The target is a thioredoxin domain-containing protein from Piscirickettsiaceae, and the binder is a 67-residue minibinder.

Target sequence: MLKPIFLSTKMRQLSAVLTLSIALLSVNSDAHAGEILPLAVDLQKSGQIATKNKVPVVIFATATWCNYCKKLEQNILYPLLQTTDLENYAQFSQLVLDKSHWMMKDFNGSDIEMKTLGPKLGVIVAPTTLFFDGEGNQIADPIIGLTLEEFYPGNLERAINQALAKLGNDKRVDIYKMVEESKVNYQPQ

Starting binder sequence: QFLSIEDLLENAKDKEDFVDLVMENYKTNFLDDDDDDDEEEELLEEAYERAEKIFEKYWDQFKAQQQ

Co-folded model of the target and the binder:
Amino acid sequence: MLKPIFLSTKMRQLSAVLTLSIALLSVNSDAHAGEILPLAVDLQKSGQIATKNKVPVVIFATATWCNYCKKLEQNILYPLLQTTDLENYAQFSQLVLDKSHWMMKDFNGSDIEMKTLGPKLGVIVAPTTLFFDGEGNQIADPIIGLTLEEFYPGNLERAINQALAKLGNDKRVDIYKMVEESKVNYQPQ
Amino acid sequence: QFLSIEDLLENAKDKEDFVDLVMENYKTNFLDDDDDDDEEEELLEEAYERAEKIFEKYWDQFKAQQQ
């Protein structure tokens, strides 16, 4: 969701300002144009961005052969992240729990394997969704498992909004409204 | 093999069984050879407590859905 164009402008540089504004939105949205849900390779950087923007770091802890993880990704996360502005309200990343040798940076910048970080963050089953501030402190209750697919978006919304409030951000997500707006703004994919 | 919470709840008969299943799944998937026994023991204690809380939060909901 966004403010479509009413921040700018004055003057005869409207074409250049519009082009620059589009480029800035692209840069601010993400550097991962080809990835829907990026791996959690650098939580120190994600945490710094999250602190600056007053949004949570949201980690989806999954395993490679986990059927319910695949259902969560395919039926809920990919559609939401591809079709809504939800990425503007959190730093999203995926932590893969069962891959040896996948190195990453923890919130404090220390090198660690993803397999080791999961338990350190309190993950004991997959899928688990975690909500942190930029320093790695939990700021909303985790979502354990998938339960029923229709309930997960509401749980995600509630947790993100709890985290935004704790971070002093007055913005809130309404996932149902975001999904309805994406249908009106139709993307012919 | 990682088991989802749904698989663990479906296969468990009660709290003690669920916690045992979670702890076996945890040890198999998250713990390697012991480099540090003290760190491993602390992780196991924390996992046990979380498994109990997960059972208490989700068991009744899960069973109601199966009825």

The target's site is built mostly from loops, including W65, L97, G122 to A126 and I144 to L148, with Y68, K115 and P119 contributed by helices. All structures and outcomes here are computed, and none is measured. Each candidate mutates the parent, the best binder so far.

## Candidate 1

What does I5F, in the binder's first helix, do?

Prediction: It scores far above the starting design and becomes the parent. Like isoleucine, phenylalanine lies against target V125 and I144, but it also reaches G145, and its backbone hydrogen-bonds to that of A126. Binder V22 and F30 gain contact with V125, so the larger ring may seat the whole interface better.

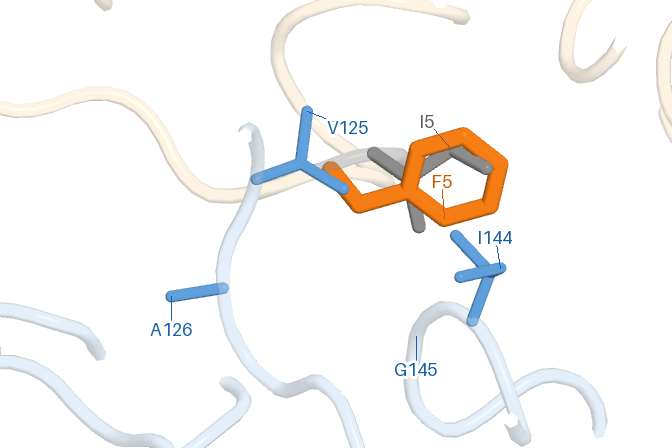
I5F beside target V125, A126, I144 and G145, with the old side chain gray, the new one orange and target residues blue. In every panel, a dashed line is a polar contact in that particular model; the description keeps to bonds found in a majority of the models.

## Candidate 2

Can the smaller valine serve here, in F5V?

Prediction: Binding is predicted to weaken. Valine keeps target V125, I144 and the A126 hydrogen bond but loses G145, while binder F30 slips off V123 and V125. It probably underfills the space, and F5 stays.

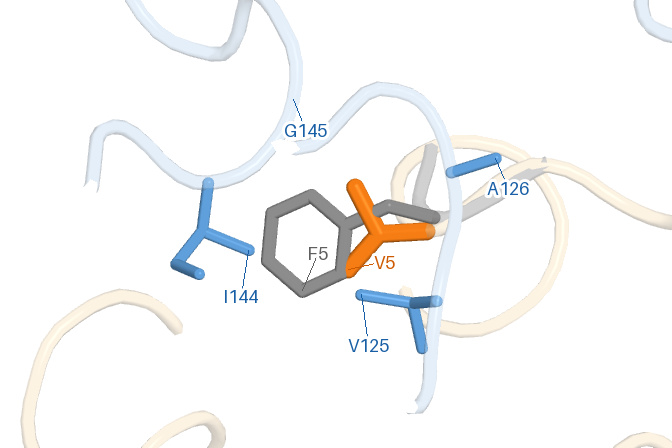
F5V with target V125, A126, I144 and G145.

## Candidate 3

What follows from F30A, in the second helix?

Prediction: This candidate falls far below the parent. F30 covers a hydrophobic patch of target L97, V123, I124 and V125. Alanine meets only P119, presumably leaving that patch poorly covered.

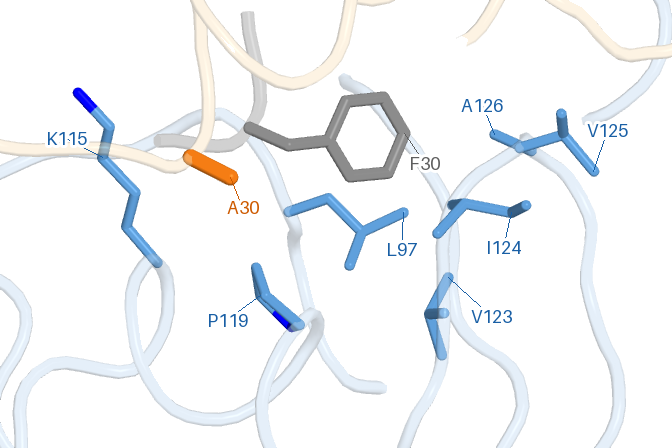
F30A among target L97, P119, V123, I124 and V125.

## Candidate 4

How does adding a hydroxyl, through F30Y, compare?

Prediction: The two score about level, and F30 is kept. Tyrosine holds target L97 and I124 while trading V123 and V125 for A63 and D98. An aromatic ring seems able to sit here in more than one way.

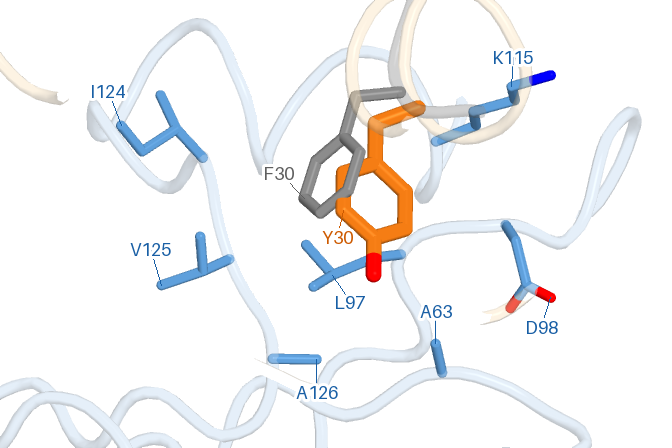
F30Y with target A63, L97, D98, I124 and V125.

## Candidate 5

What happens with N29P, one position earlier in that helix?

Prediction: It scores far below the parent, with no reliable binding pose. N29 only grazes target L97, D98 and K115, so lost contacts explain little. Proline lacks a backbone amide hydrogen and may distort the helix carrying F30.

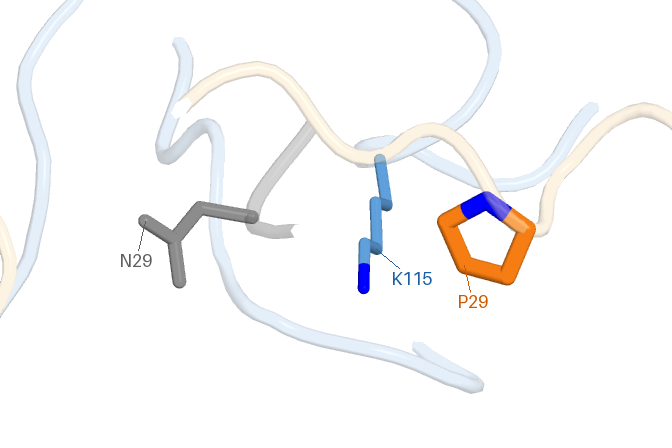
N29P overlaid on the parent's pose, near target K115.

## Candidate 6

How does the first helix take E6M?

Prediction: The mutation is predicted to strengthen binding and is carried forward. Glutamate touches target Y68, G145 and L146 and hydrogen-bonds to the backbone of L146 and T147. Methionine gives up those bonds and rests against Y68, L146 and T147, where nonpolar packing may compensate.

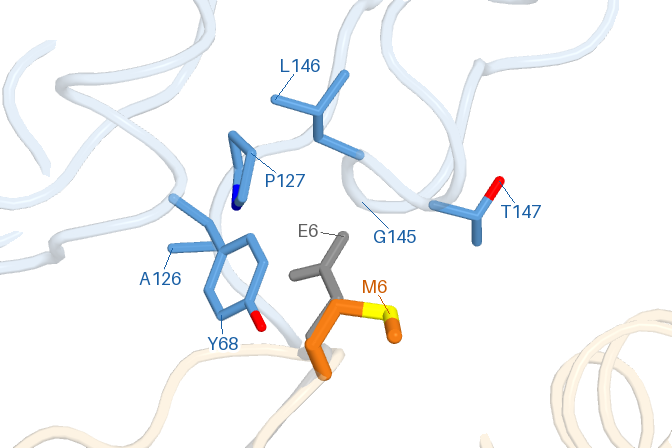
E6M with target Y68, G145, L146 and T147.

## Candidate 7

Can leucine stand in for the ring, in F30L?

Prediction: It scores below the parent. Leucine retains target L97 and I124 but loses V123 and V125, and binder D32 loses its salt bridge to target K115. Tyrosine gives up the same valines without penalty, suggesting that ring size or shape matters.

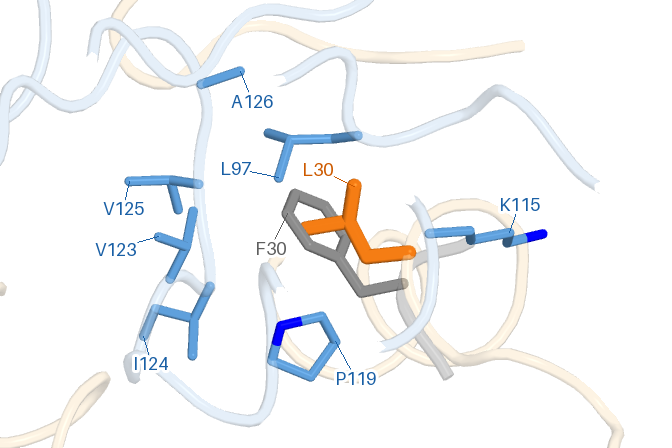
F30L with target L97, V123, I124 and V125.

## Candidate 8

What comes of F30E+D32S, in the second helix and the following loop?

Prediction: The pair is predicted to weaken binding greatly, and the binder cannot be placed with confidence. F30E brings charge to a hydrophobic patch, while D32S removes both the bridge to target K115 and a like charge near E113. The first seems the likelier cause, but neither is tested alone.

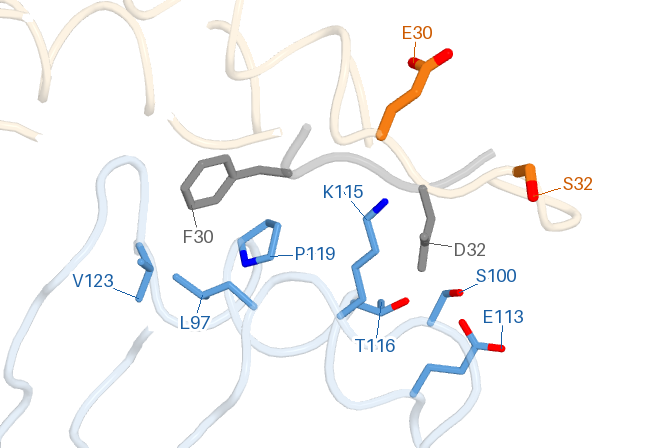
F30E+D32S overlaid on the parent's pose, near target L97, E113, K115 and V123.

## Candidate 9

What does D32P do in that loop?

Prediction: The parent scores above it and stays. Proline exchanges the K115 salt bridge for contact with target T116 and P119, while binder F30 loses V123 and L31 loses P119. A stiffer loop may be displacing these neighbors.

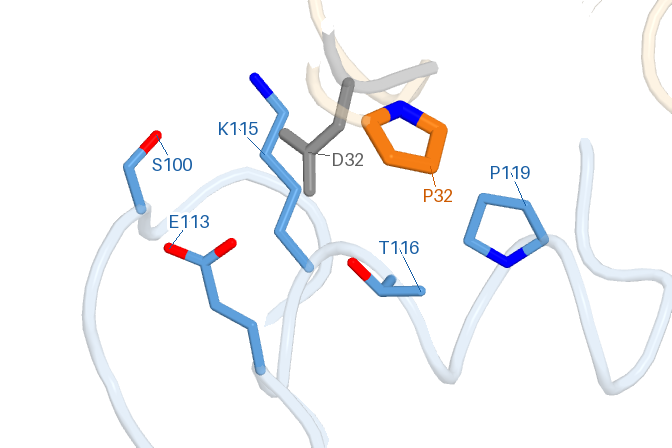
D32P with target E113, K115, T116 and P119.

## Candidate 10

Does a flexible side chain suit the first helix, in F5M?

Prediction: It lands far below the parent and yields no dependable pose. Methionine is hydrophobic, but it may lack the flat, rigid surface that phenylalanine presents to target V125, I144 and G145.

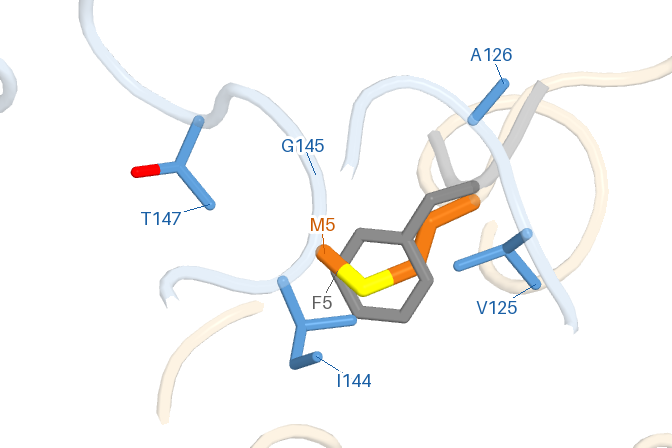
F5M with target V125, A126, I144 and G145.

## Candidate 11

What about F2G+I54L, in the opening loop and third helix?

Prediction: Together they score above the parent and replace it. Glycine gives up F2's contact with target A63 and just brushes W65, which binder N29 and F30 now reach. L54 keeps target I124 and I144 and adds V125, which binder V22 leaves. The gain comes despite losing the D32 bridge to K115, and neither mutation can be credited alone.

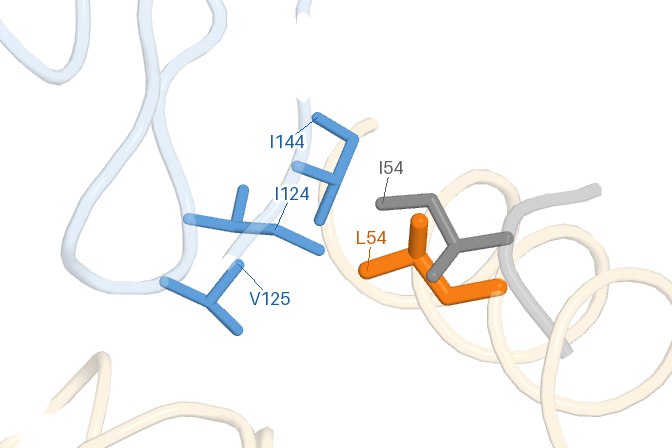
I54L with target I124, V125 and I144.

## Candidate 12

Does L3K, a new charge in the opening loop, matter?

Prediction: Binding is expected to stay about the same, so L3 remains. Leucine and lysine both merely skim target W65, which probably explains the tolerance.

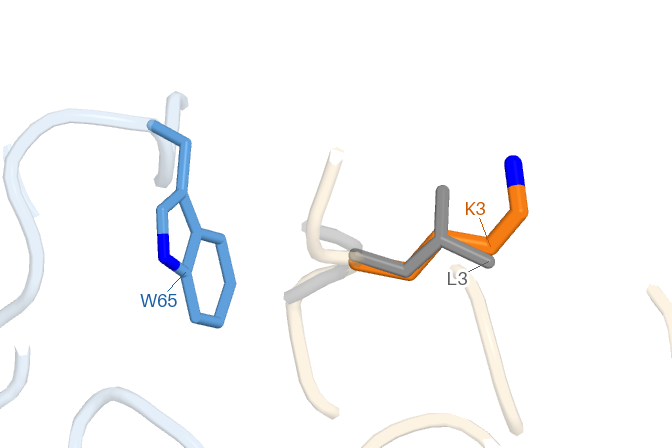
L3K beside target W65.

## Candidate 13

How does M6E+F62Y, in the first and third helices, fare?

Prediction: It roughly ties with the parent and is not adopted. Glutamate restores the hydrogen bonds to the backbone of target L146 and T147. Neither residue at binder position 62 makes lasting contact with the target.

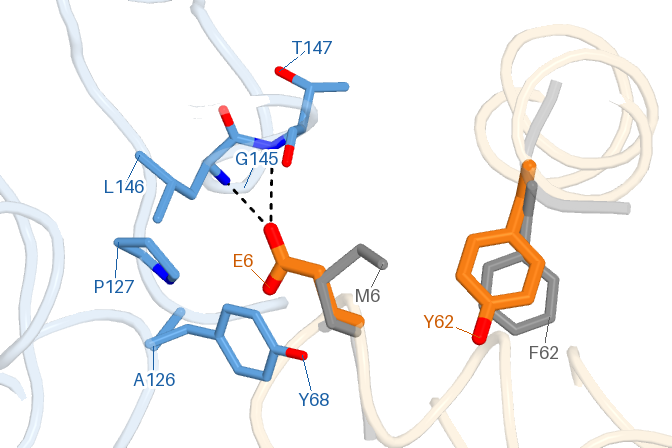
M6E+F62Y, in a view of target Y68, G145, L146 and T147.

## Candidate 14

And what does M6E do alone?

Prediction: It scores on a par with the parent, which keeps M6. Glutamate again lies by target Y68 and bonds to the L146 and T147 backbone. Methionine's earlier advantage does not reappear in this background, and the contacts do not show why.

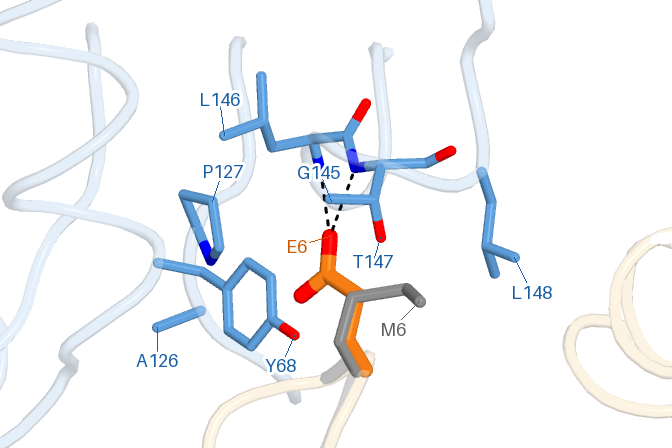
M6E with target Y68, G145, L146 and T147.

## Candidate 15

What is the effect of L54R+Y58N in the third helix?

Prediction: Predicted binding weakens sharply, with no trustworthy pose. In the parent, L54 meets target I124, V125 and I144, and Y58 also leans on I144. Charged and small polar side chains probably suit this greasy surface poorly, though their effects cannot be separated.

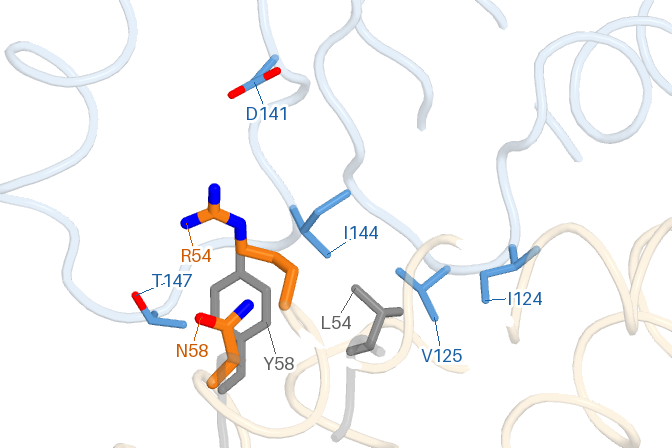
L54R+Y58N overlaid on the parent's pose, near target I124, V125 and I144.

## Candidate 16

What if F5I restores the starting residue?

Prediction: The reversal scores far below the parent. Isoleucine keeps target V125, I144 and the A126 hydrogen bond but misses G145. That bond is evidently not enough, and the ring's fit is the likelier source of phenylalanine's advantage.

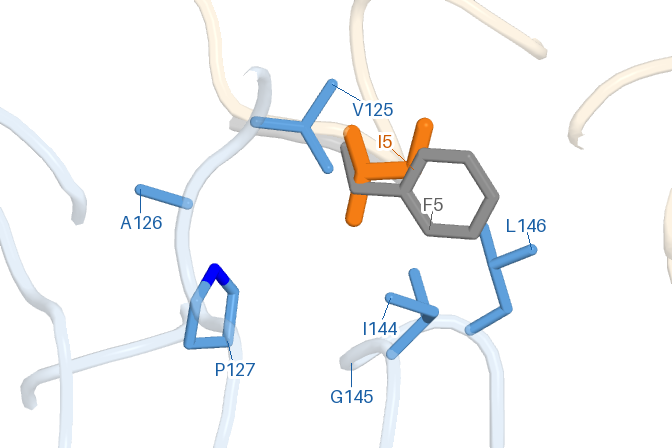
F5I with target V125, A126, I144 and G145.

## Candidate 17

What does A47M, in the third helix, change?

Prediction: It is predicted to weaken binding considerably. Alanine scarcely reaches target I124, whereas methionine presses against I124 and P119. Binder F30 loses V123 and I124, and Q1 loses W65, so the added bulk appears to crowd out existing contacts.

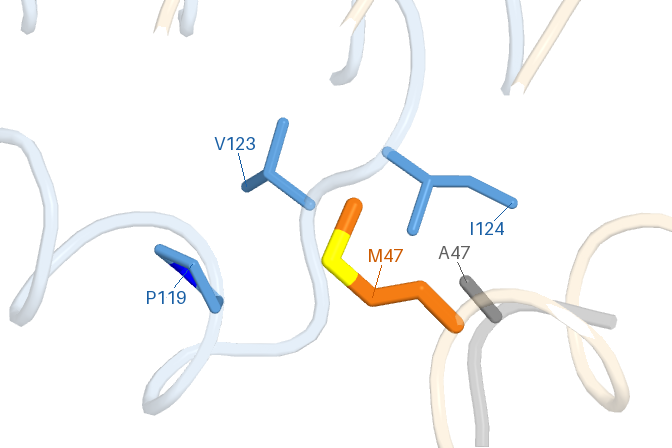
A47M with target P119, V123 and I124.

## The final design and its target

The best design is candidate 11, carrying F2G+I5F+E6M+I54L. It scores far above the start, and its interface is modelled with confidence.

Final binder sequence: QGLSFMDLLENAKDKEDFVDLVMENYKTNFLDDDDDDDEEEELLEEAYERAEKLFEKYWDQFKAQQQ

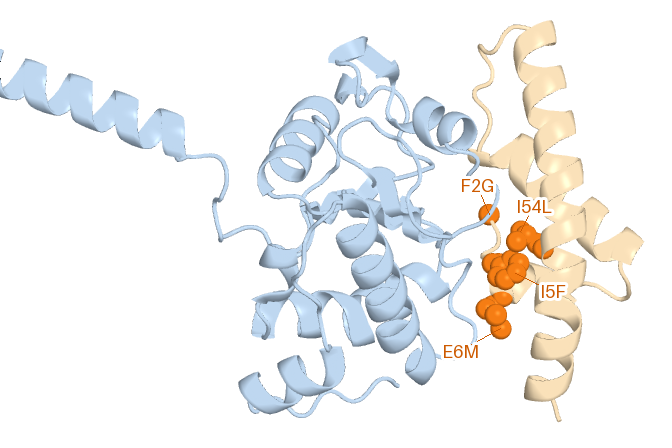
The final complex, with the target pale blue, the binder pale orange and side chains that differ from the start as orange spheres.

The predictions favor aromatic rings at two binder positions. Position 5 prefers phenylalanine, against target V125, I144 and G145, over valine, isoleucine or methionine. Position 30 takes phenylalanine or tyrosine, over target L97 and I124, and does worse with leucine or alanine.

Hydrophobic support comes from binder L54 and Y58 around target I144, with Y26 on P119 and I124. Position 6, beside target Y68 and L146, accepts methionine or glutamate, and positions 3 and 62 seem tolerant. The salt bridge to target K115 appears dispensable.

The predictions argue against proline at binder positions 29 and 32, bulk at 47 and, on the evidence of paired mutations, charged or small polar replacements at 30, 54 and 58.